The target was 3-hydroxyacyl-[acyl-carrier-protein] dehydratase from Dyadobacter, an enzyme of bacterial fatty acid synthesis.

Target sequence: MFLNSLYTVRSIDQEEGVIMAEIRLDASHPIYRGHFPGMPVTPGVIQLEIVKEIMQQHLGRKLRLKNMRTCKFLQILNPEETPVVNIGIKFTDGEFLEVMSSGSFKETVYFKAQSSYA

The site was built largely from loops and short helical stretches, with many nonpolar and aromatic side chains. The binder was a nanobody, and both chains are numbered sequentially rather than by an antibody scheme.

Starting nanobody: QVQLVESGGGLVQAGGSLRLSCAASESISSSYAVGWFRQAPGPEREFVATIFLEYGLTYYRNSVKGRFTISRDNAKNTVYLQMNNMKPEDTAVYYCAAVVLRGGNLYNKTTYWGQGTQVTVSS

Computed backbone of the complex, before any changes:
Amino acid sequence: MFLNSLYTVRSIDQEEGVIMAEIRLDASHPIYRGHFPGMPVTPGVIQLEIVKEIMQQHLGRKLRLKNMRTCKFLQILNPEETPVVNIGIKFTDGEFLEVMSSGSFKETVYFKAQSSYA
Amino acid sequence: QVQLVESGGGLVQAGGSLRLSCAASESISSSYAVGWFRQAPGPEREFVATIFLEYGLTYYRNSVKGRFTISRDNAKNTVYLQMNNMKPEDTAVYYCAAVVLRGGNLYNKTTYWGQGTQVTVSS
């Protein structure tokens, strides 16, 4: 569980099938120890876990990843350079929860993923 | 313990090219990240390039972007830095570095450094 440890949710907005969350990363979190000097990097698996945690909290459901259809990490997410990240989630609830997710700040996209959850 | 040995440094004319190699004592395919740093005369090592091995994401210092390319050969346990269109300000000792996860644990990372190789770009 990284919520309120690695990151906090500063705001969250939702519409039908869309969640937009603004989060703040804690650059002092132990996960950042042992990286290259001056280059703390948020691991890709953690960026994906943040998406799942936000969905679980907001939807009031426990989620289990069924399939990672696509996943692209486009830029290094350094919490010292970019402590605030916008998490965009578009989802459709059917046999499985189908999700398109991204993390960005201003014009920079850090990751995009397409996944399904049970 | 990972040992890293750089080679391929030397003297090159401005506008020329040079390829650095970094041989690792253990498989680099299990490393979290590998990269190159450099130190010109002065106190600080500066970042040059890195590759995050699990995702293949590369990242470069802005001043070398488009001129330098980091790559790897997992079969040879070797990381390369191809340096093209070299400039006098690229003159430095270049260090290879690797971040290794101990026991696959994201909370337990160690950075290993090579001993460095001198690169000198003459005008």

The nanobody's CDR3 lay along target residues H29 to F36, its CDR1 met H35, F36 and P43, and its CDR2 reached M39, V41 and the stretch from F73 to I76. All structures and binding effects described here are model predictions, not experimental findings.

## Trial 1: Y55L

Binder Y55, in CDR2, rested against target F73. The predicted effect of Y55L on binding was essentially nil, so the starting design remained the current lead. Leucine met the same ring, suggesting that an aliphatic side chain could supply this contact as well as an aromatic one.

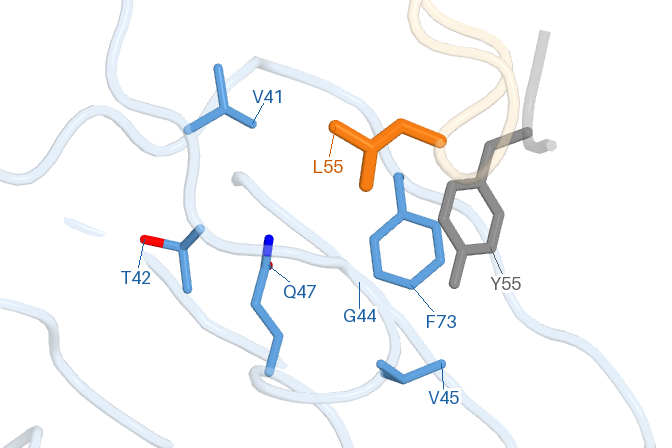
Y55L near target F73, with the old side chain in gray, the new one in orange and target residues in blue. Here and below, any dashes link polar atoms that lie close in one sampled model; the text goes by what most predictions agree on, which may be fewer bonds.

## Trial 2: F52Y/Y55L

In CDR2, F52 touched target V41 and I76, while Y55 touched F73. Versus the current lead, F52Y/Y55L was predicted to be a far stronger binder, and both substitutions were carried forward.

Each new residue kept its predecessor's partners. Elsewhere, binder F37 gained target M39, binder T50 gained F36, and binder E54 gained P43. Since Y55L alone had been neutral, F52Y probably drove the gain, alone or together with L55. The wider contacts suggested a shift in seating, but revealed no specific role for the added hydroxyl.

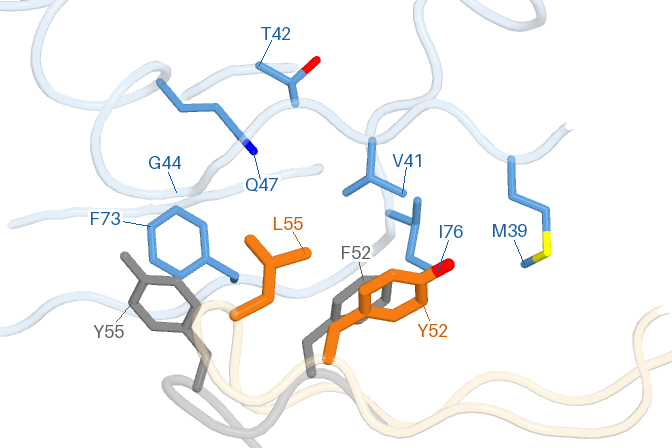
F52Y/Y55L beside target V41, F73 and I76.

## Trial 3: T50V/V99H

Binder T50 in CDR2 and V99 in CDR3 both touched target F36, and V99 also met H35. T50V/V99H marked a large predicted regression from the current lead. The variant could not be placed reliably on the target. A bulkier, polar ring at 99 may have fitted poorly, but its effect could not be separated from the loss of the hydroxyl at 50.

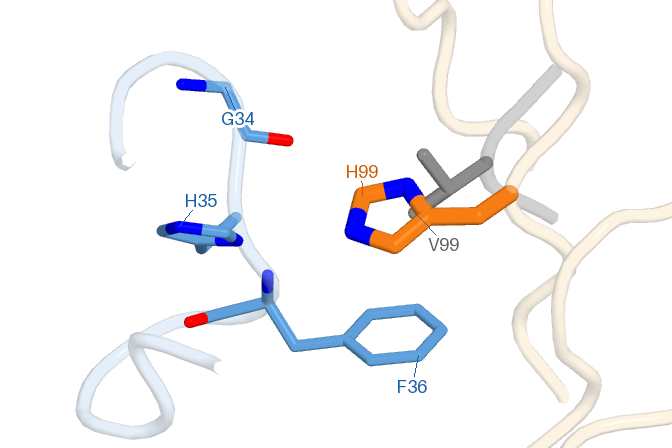
V99H beside target G34, H35 and F36.

## Trial 4: A97G/T111I

In CDR3, A97 touched target F36, while T111 touched F36 and hydrogen-bonded to the backbone of G34. A97G/T111I improved predicted binding and became the current lead.

G97 only grazed F36. I111 gave up the hydrogen bond but lay against G34, H35 and F36, and binder W113 also reached F36. Broader nonpolar coverage may have outweighed the lost bond, with glycine perhaps making room, though neither substitution was tested alone.

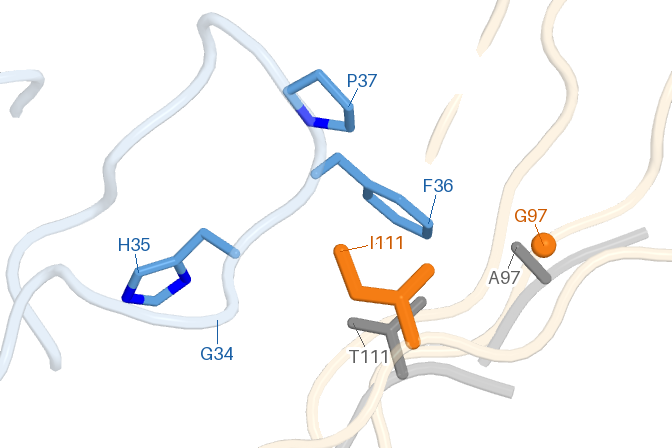
A97G/T111I beside target residues G34 to P37.

## Trial 5: Y32F

Binder Y32, in CDR1, sat against target H35 and P43. The Y32F variant was predicted to bind more strongly than the current lead and replaced it. F32 kept both partners and added V41. Removing the hydroxyl probably let the ring settle more fully against this largely nonpolar patch.

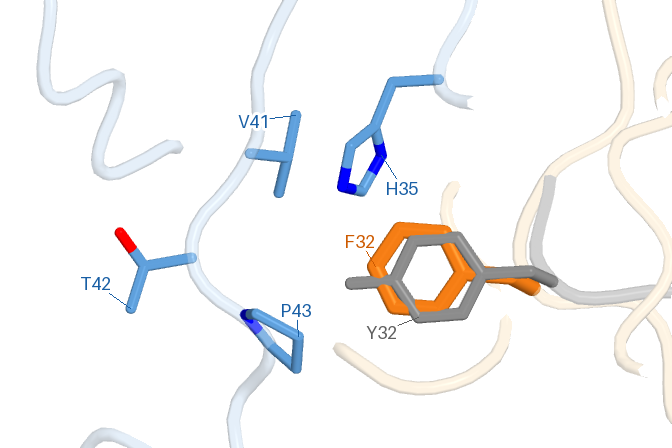
Y32F beside target H35, V41 and P43.

## Trial 6: V99F

Binder V99 lay against the rings of target H35 and F36. V99F was a major step back in predicted binding, and no dependable complex emerged. Because phenylalanine is also hydrophobic, size or shape was the likelier problem: the space seemed suited to a compact side chain.

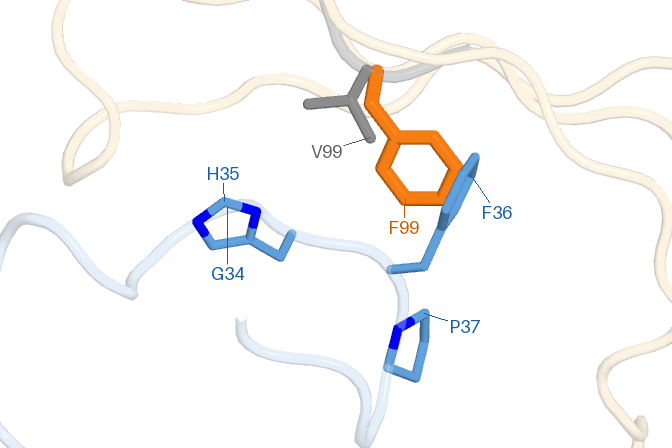
V99F laid onto the earlier design's pose, beside target H35 and F36.

## Trial 7: Y52V

Binder Y52 contacted target V41 and I76. Y52V did essentially nothing to predicted binding, so the current lead kept tyrosine.

Valine reached the same partners. Binder F37 traded target M39 for P37, binder L55 gained I76, and binder A33 and T50 lost F36. Neither a ring nor a hydroxyl appeared essential at 52, and the contacts left the earlier advantage of tyrosine over phenylalanine unexplained.

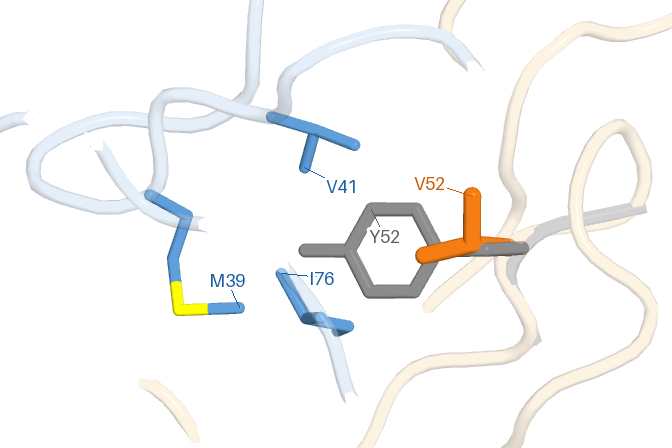
Y52V beside target M39, V41 and I76.

## Trial 8: V99H/I111E

Binder V99 and I111 both covered target H35 and F36, with I111 also touching G34. Against the current lead, V99H/I111E was predicted to be a much weaker binder.

H99 lay against G34, H35 and F36 and hydrogen-bonded to the G34 backbone, but E111 held no lasting contact. Binder F32, F37 and L57 lost target H35, M39 and F73, respectively. A charge at 111 probably suited this surface poorly, although the larger residue at 99 may also have unsettled the fit.

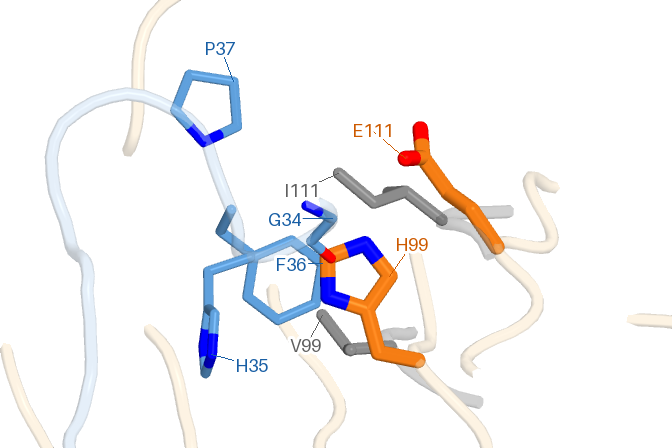
V99H/I111E beside target residues G34 to P37.

## Trial 9: T50R/L55H

In CDR2, T50 touched target F36 and L55 touched F73. T50R/L55H brought a steep predicted decline, with no trustworthy binding arrangement. A long, charged arginine could have crowded F36, and histidine offered F73 a more polar partner, but either or both could have been responsible.

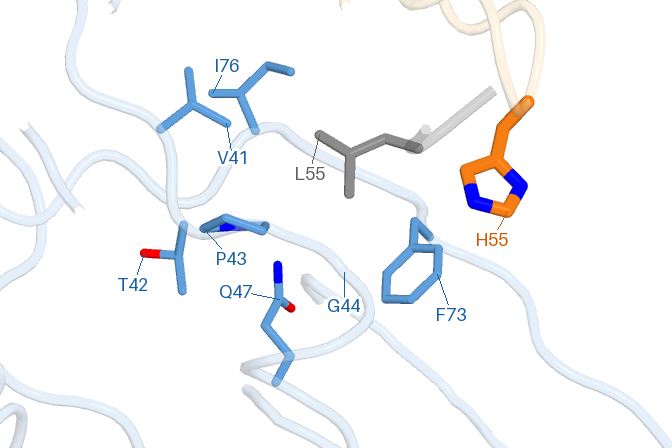
L55H laid onto the earlier design's pose, near target F73 and I76.

## Trial 10: L106K

Binder L106, in CDR3, nestled among target I31, P43 and I46. L106K sharply reduced predicted binding relative to the current lead. Lysine retained I31 and I46 and reached F2, but lost P43. It probably filled the space less well than leucine, while bringing a charge into hydrophobic surroundings without a salt bridge to compensate.

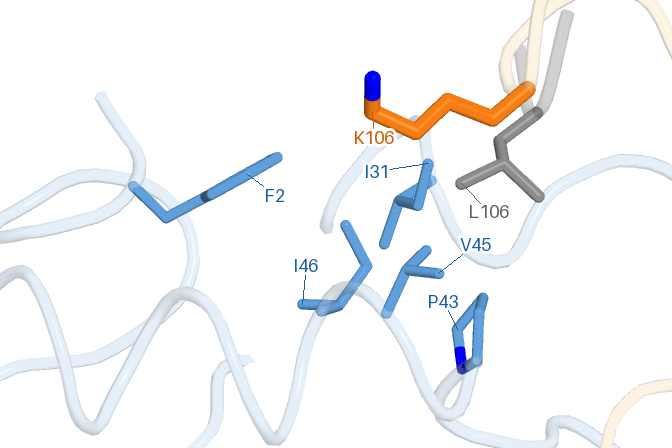
L106K among target F2, I31, P43 and I46.

## Trial 11: L57Q/Y59K

In CDR2, L57 spanned target F73, L74, Q75 and I76, while Y59 touched I76. L57Q/Y59K was expected to bind far more weakly than the current lead.

Q57 retained only F73 and I76. K59 kept I76 and formed a salt bridge with target E81, while binder F37 lost M39 and binder E54 lost P43. The new ion pair apparently could not repay the reduced packing, though the substitutions' separate effects remained unknown.

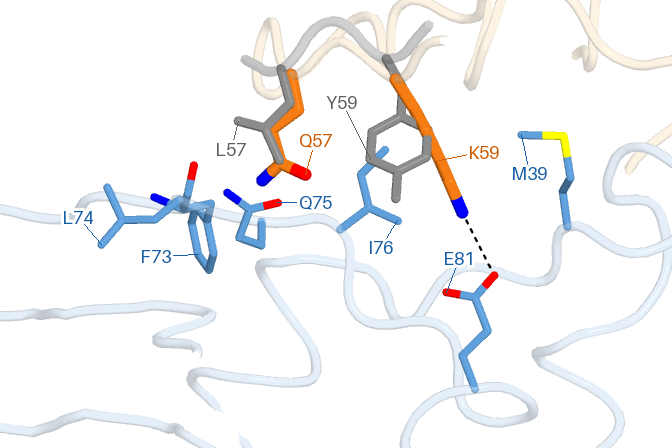
L57Q/Y59K beside target residues F73 to I76 and E81.

## Trial 12: F32D/L55W

Binder F32 covered target H35, V41 and P43, and L55 met F73. In the prediction, F32D/L55W fell far behind the current lead.

D32 made no stable contact, whereas W55 spread over G44, F73 and I76. Binder T50 gained M39, but binder A33, F37 and E54 lost F36, M39 and P43, respectively. Replacing a well-packed ring with a short acid was a plausible cause, although tryptophan's bulk may have contributed.

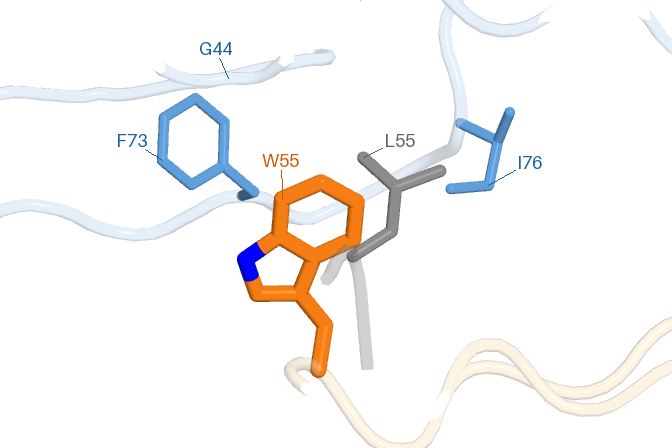
L55W beside target G44, F73 and I76, with the old binder laid onto the new pose.

## Trial 13: F32L/L106F

Binder F32 touched target H35, V41 and P43, while L106 touched I31, P43 and I46. F32L/L106F lowered predicted binding. L32 merely brushed H35, and F106 kept I31 and P43 but exchanged I46 for V45. Both positions remained hydrophobic, suggesting that shape mattered too, perhaps especially the reach of the ring at 32.

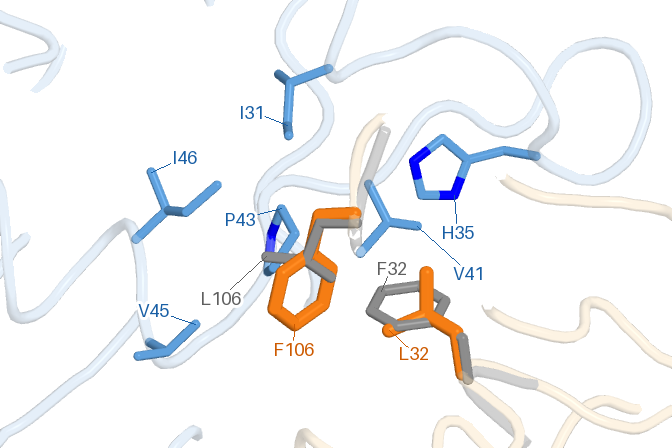
F32L/L106F among target I31, H35, V41, P43, V45 and I46.

## Trial 14: E54G/L106I

Binder E54, in CDR2, lay against target P43 and G44 and hydrogen-bonded to the backbone of G44 and V45. Binder L106 contacted I31, P43 and I46. Versus the current lead, E54G/L106I was predicted to be much the weaker binder.

G54 lost those bonds and only skimmed F73, while I106 kept I31 and I46 but missed P43. Glutamate can cap exposed backbone NH groups at the start of a helix, so its removal may have been costly. Isoleucine's different branching could also have hurt.

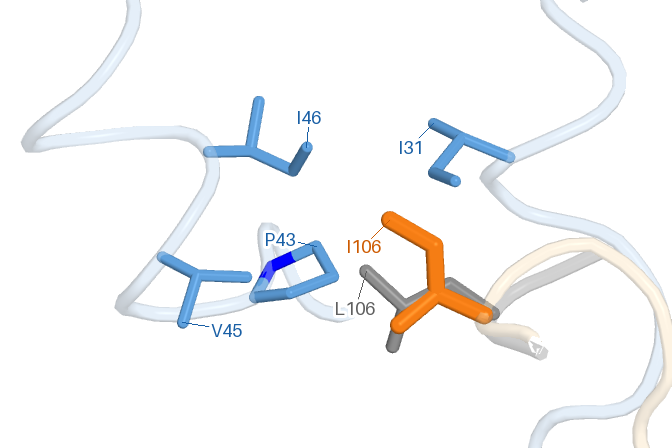
L106I among target I31, P43, V45 and I46.

## Trial 15: K109Y

Binder K109, in CDR3, hydrogen-bonded to the backbone of target I31 and R33 and lay along G34 and H35. K109Y was a large predicted setback, leaving no reliably placed complex. Lysine's flexible chain and amino group can serve several backbone carbonyls at once, which a rigid tyrosine probably could not reproduce.

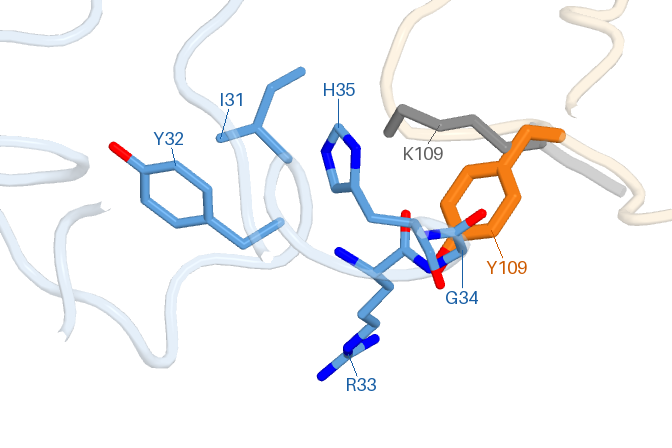
K109Y laid onto the earlier design's pose, beside target residues I31 to H35.

## The final design and what the target favors

The best design was the lead from trial 5, carrying Y32F/F52Y/Y55L/A97G/T111I. It had a confidently modelled interface and was predicted to bind far better than the starting nanobody.

Final nanobody: QVQLVESGGGLVQAGGSLRLSCAASESISSSFAVGWFRQAPGPEREFVATIYLELGLTYYRNSVKGRFTISRDNAKNTVYLQMNNMKPEDTAVYYCGAVVLRGGNLYNKTIYWGQGTQVTVSS

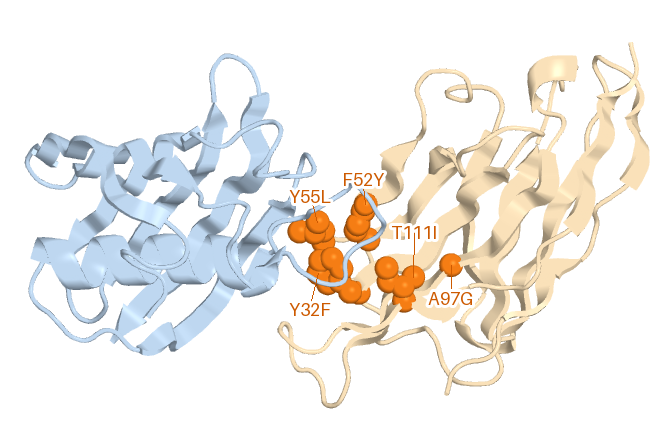
The whole final complex, with the target in pale blue, the binder in pale orange and side chains that differ from the start as orange spheres.

The predictions favored closely fitted nonpolar coverage of target H35, F36 and P43. On the binder, that meant phenylalanine at 32, compact valine at 99 and leucine at 106, along with the G97/I111 pair. Binder L57 and Y59 covered the stretch from target F73 to I76, while framework residues F37, F47 and W113 supported the contact around target F36, P37 and M39. Binder position 52 accepted tyrosine or valine, and 55 accepted tyrosine or leucine.

The polar contacts worth preserving ran to the target's backbone, from binder K109 and probably E54. The predictions argued against rings at 99 or 109 and a charge at 106. Less certainly, because the substitutions came in pairs, they also disfavored charges at 32, 50 and 111, and giving up close packing for a new salt bridge.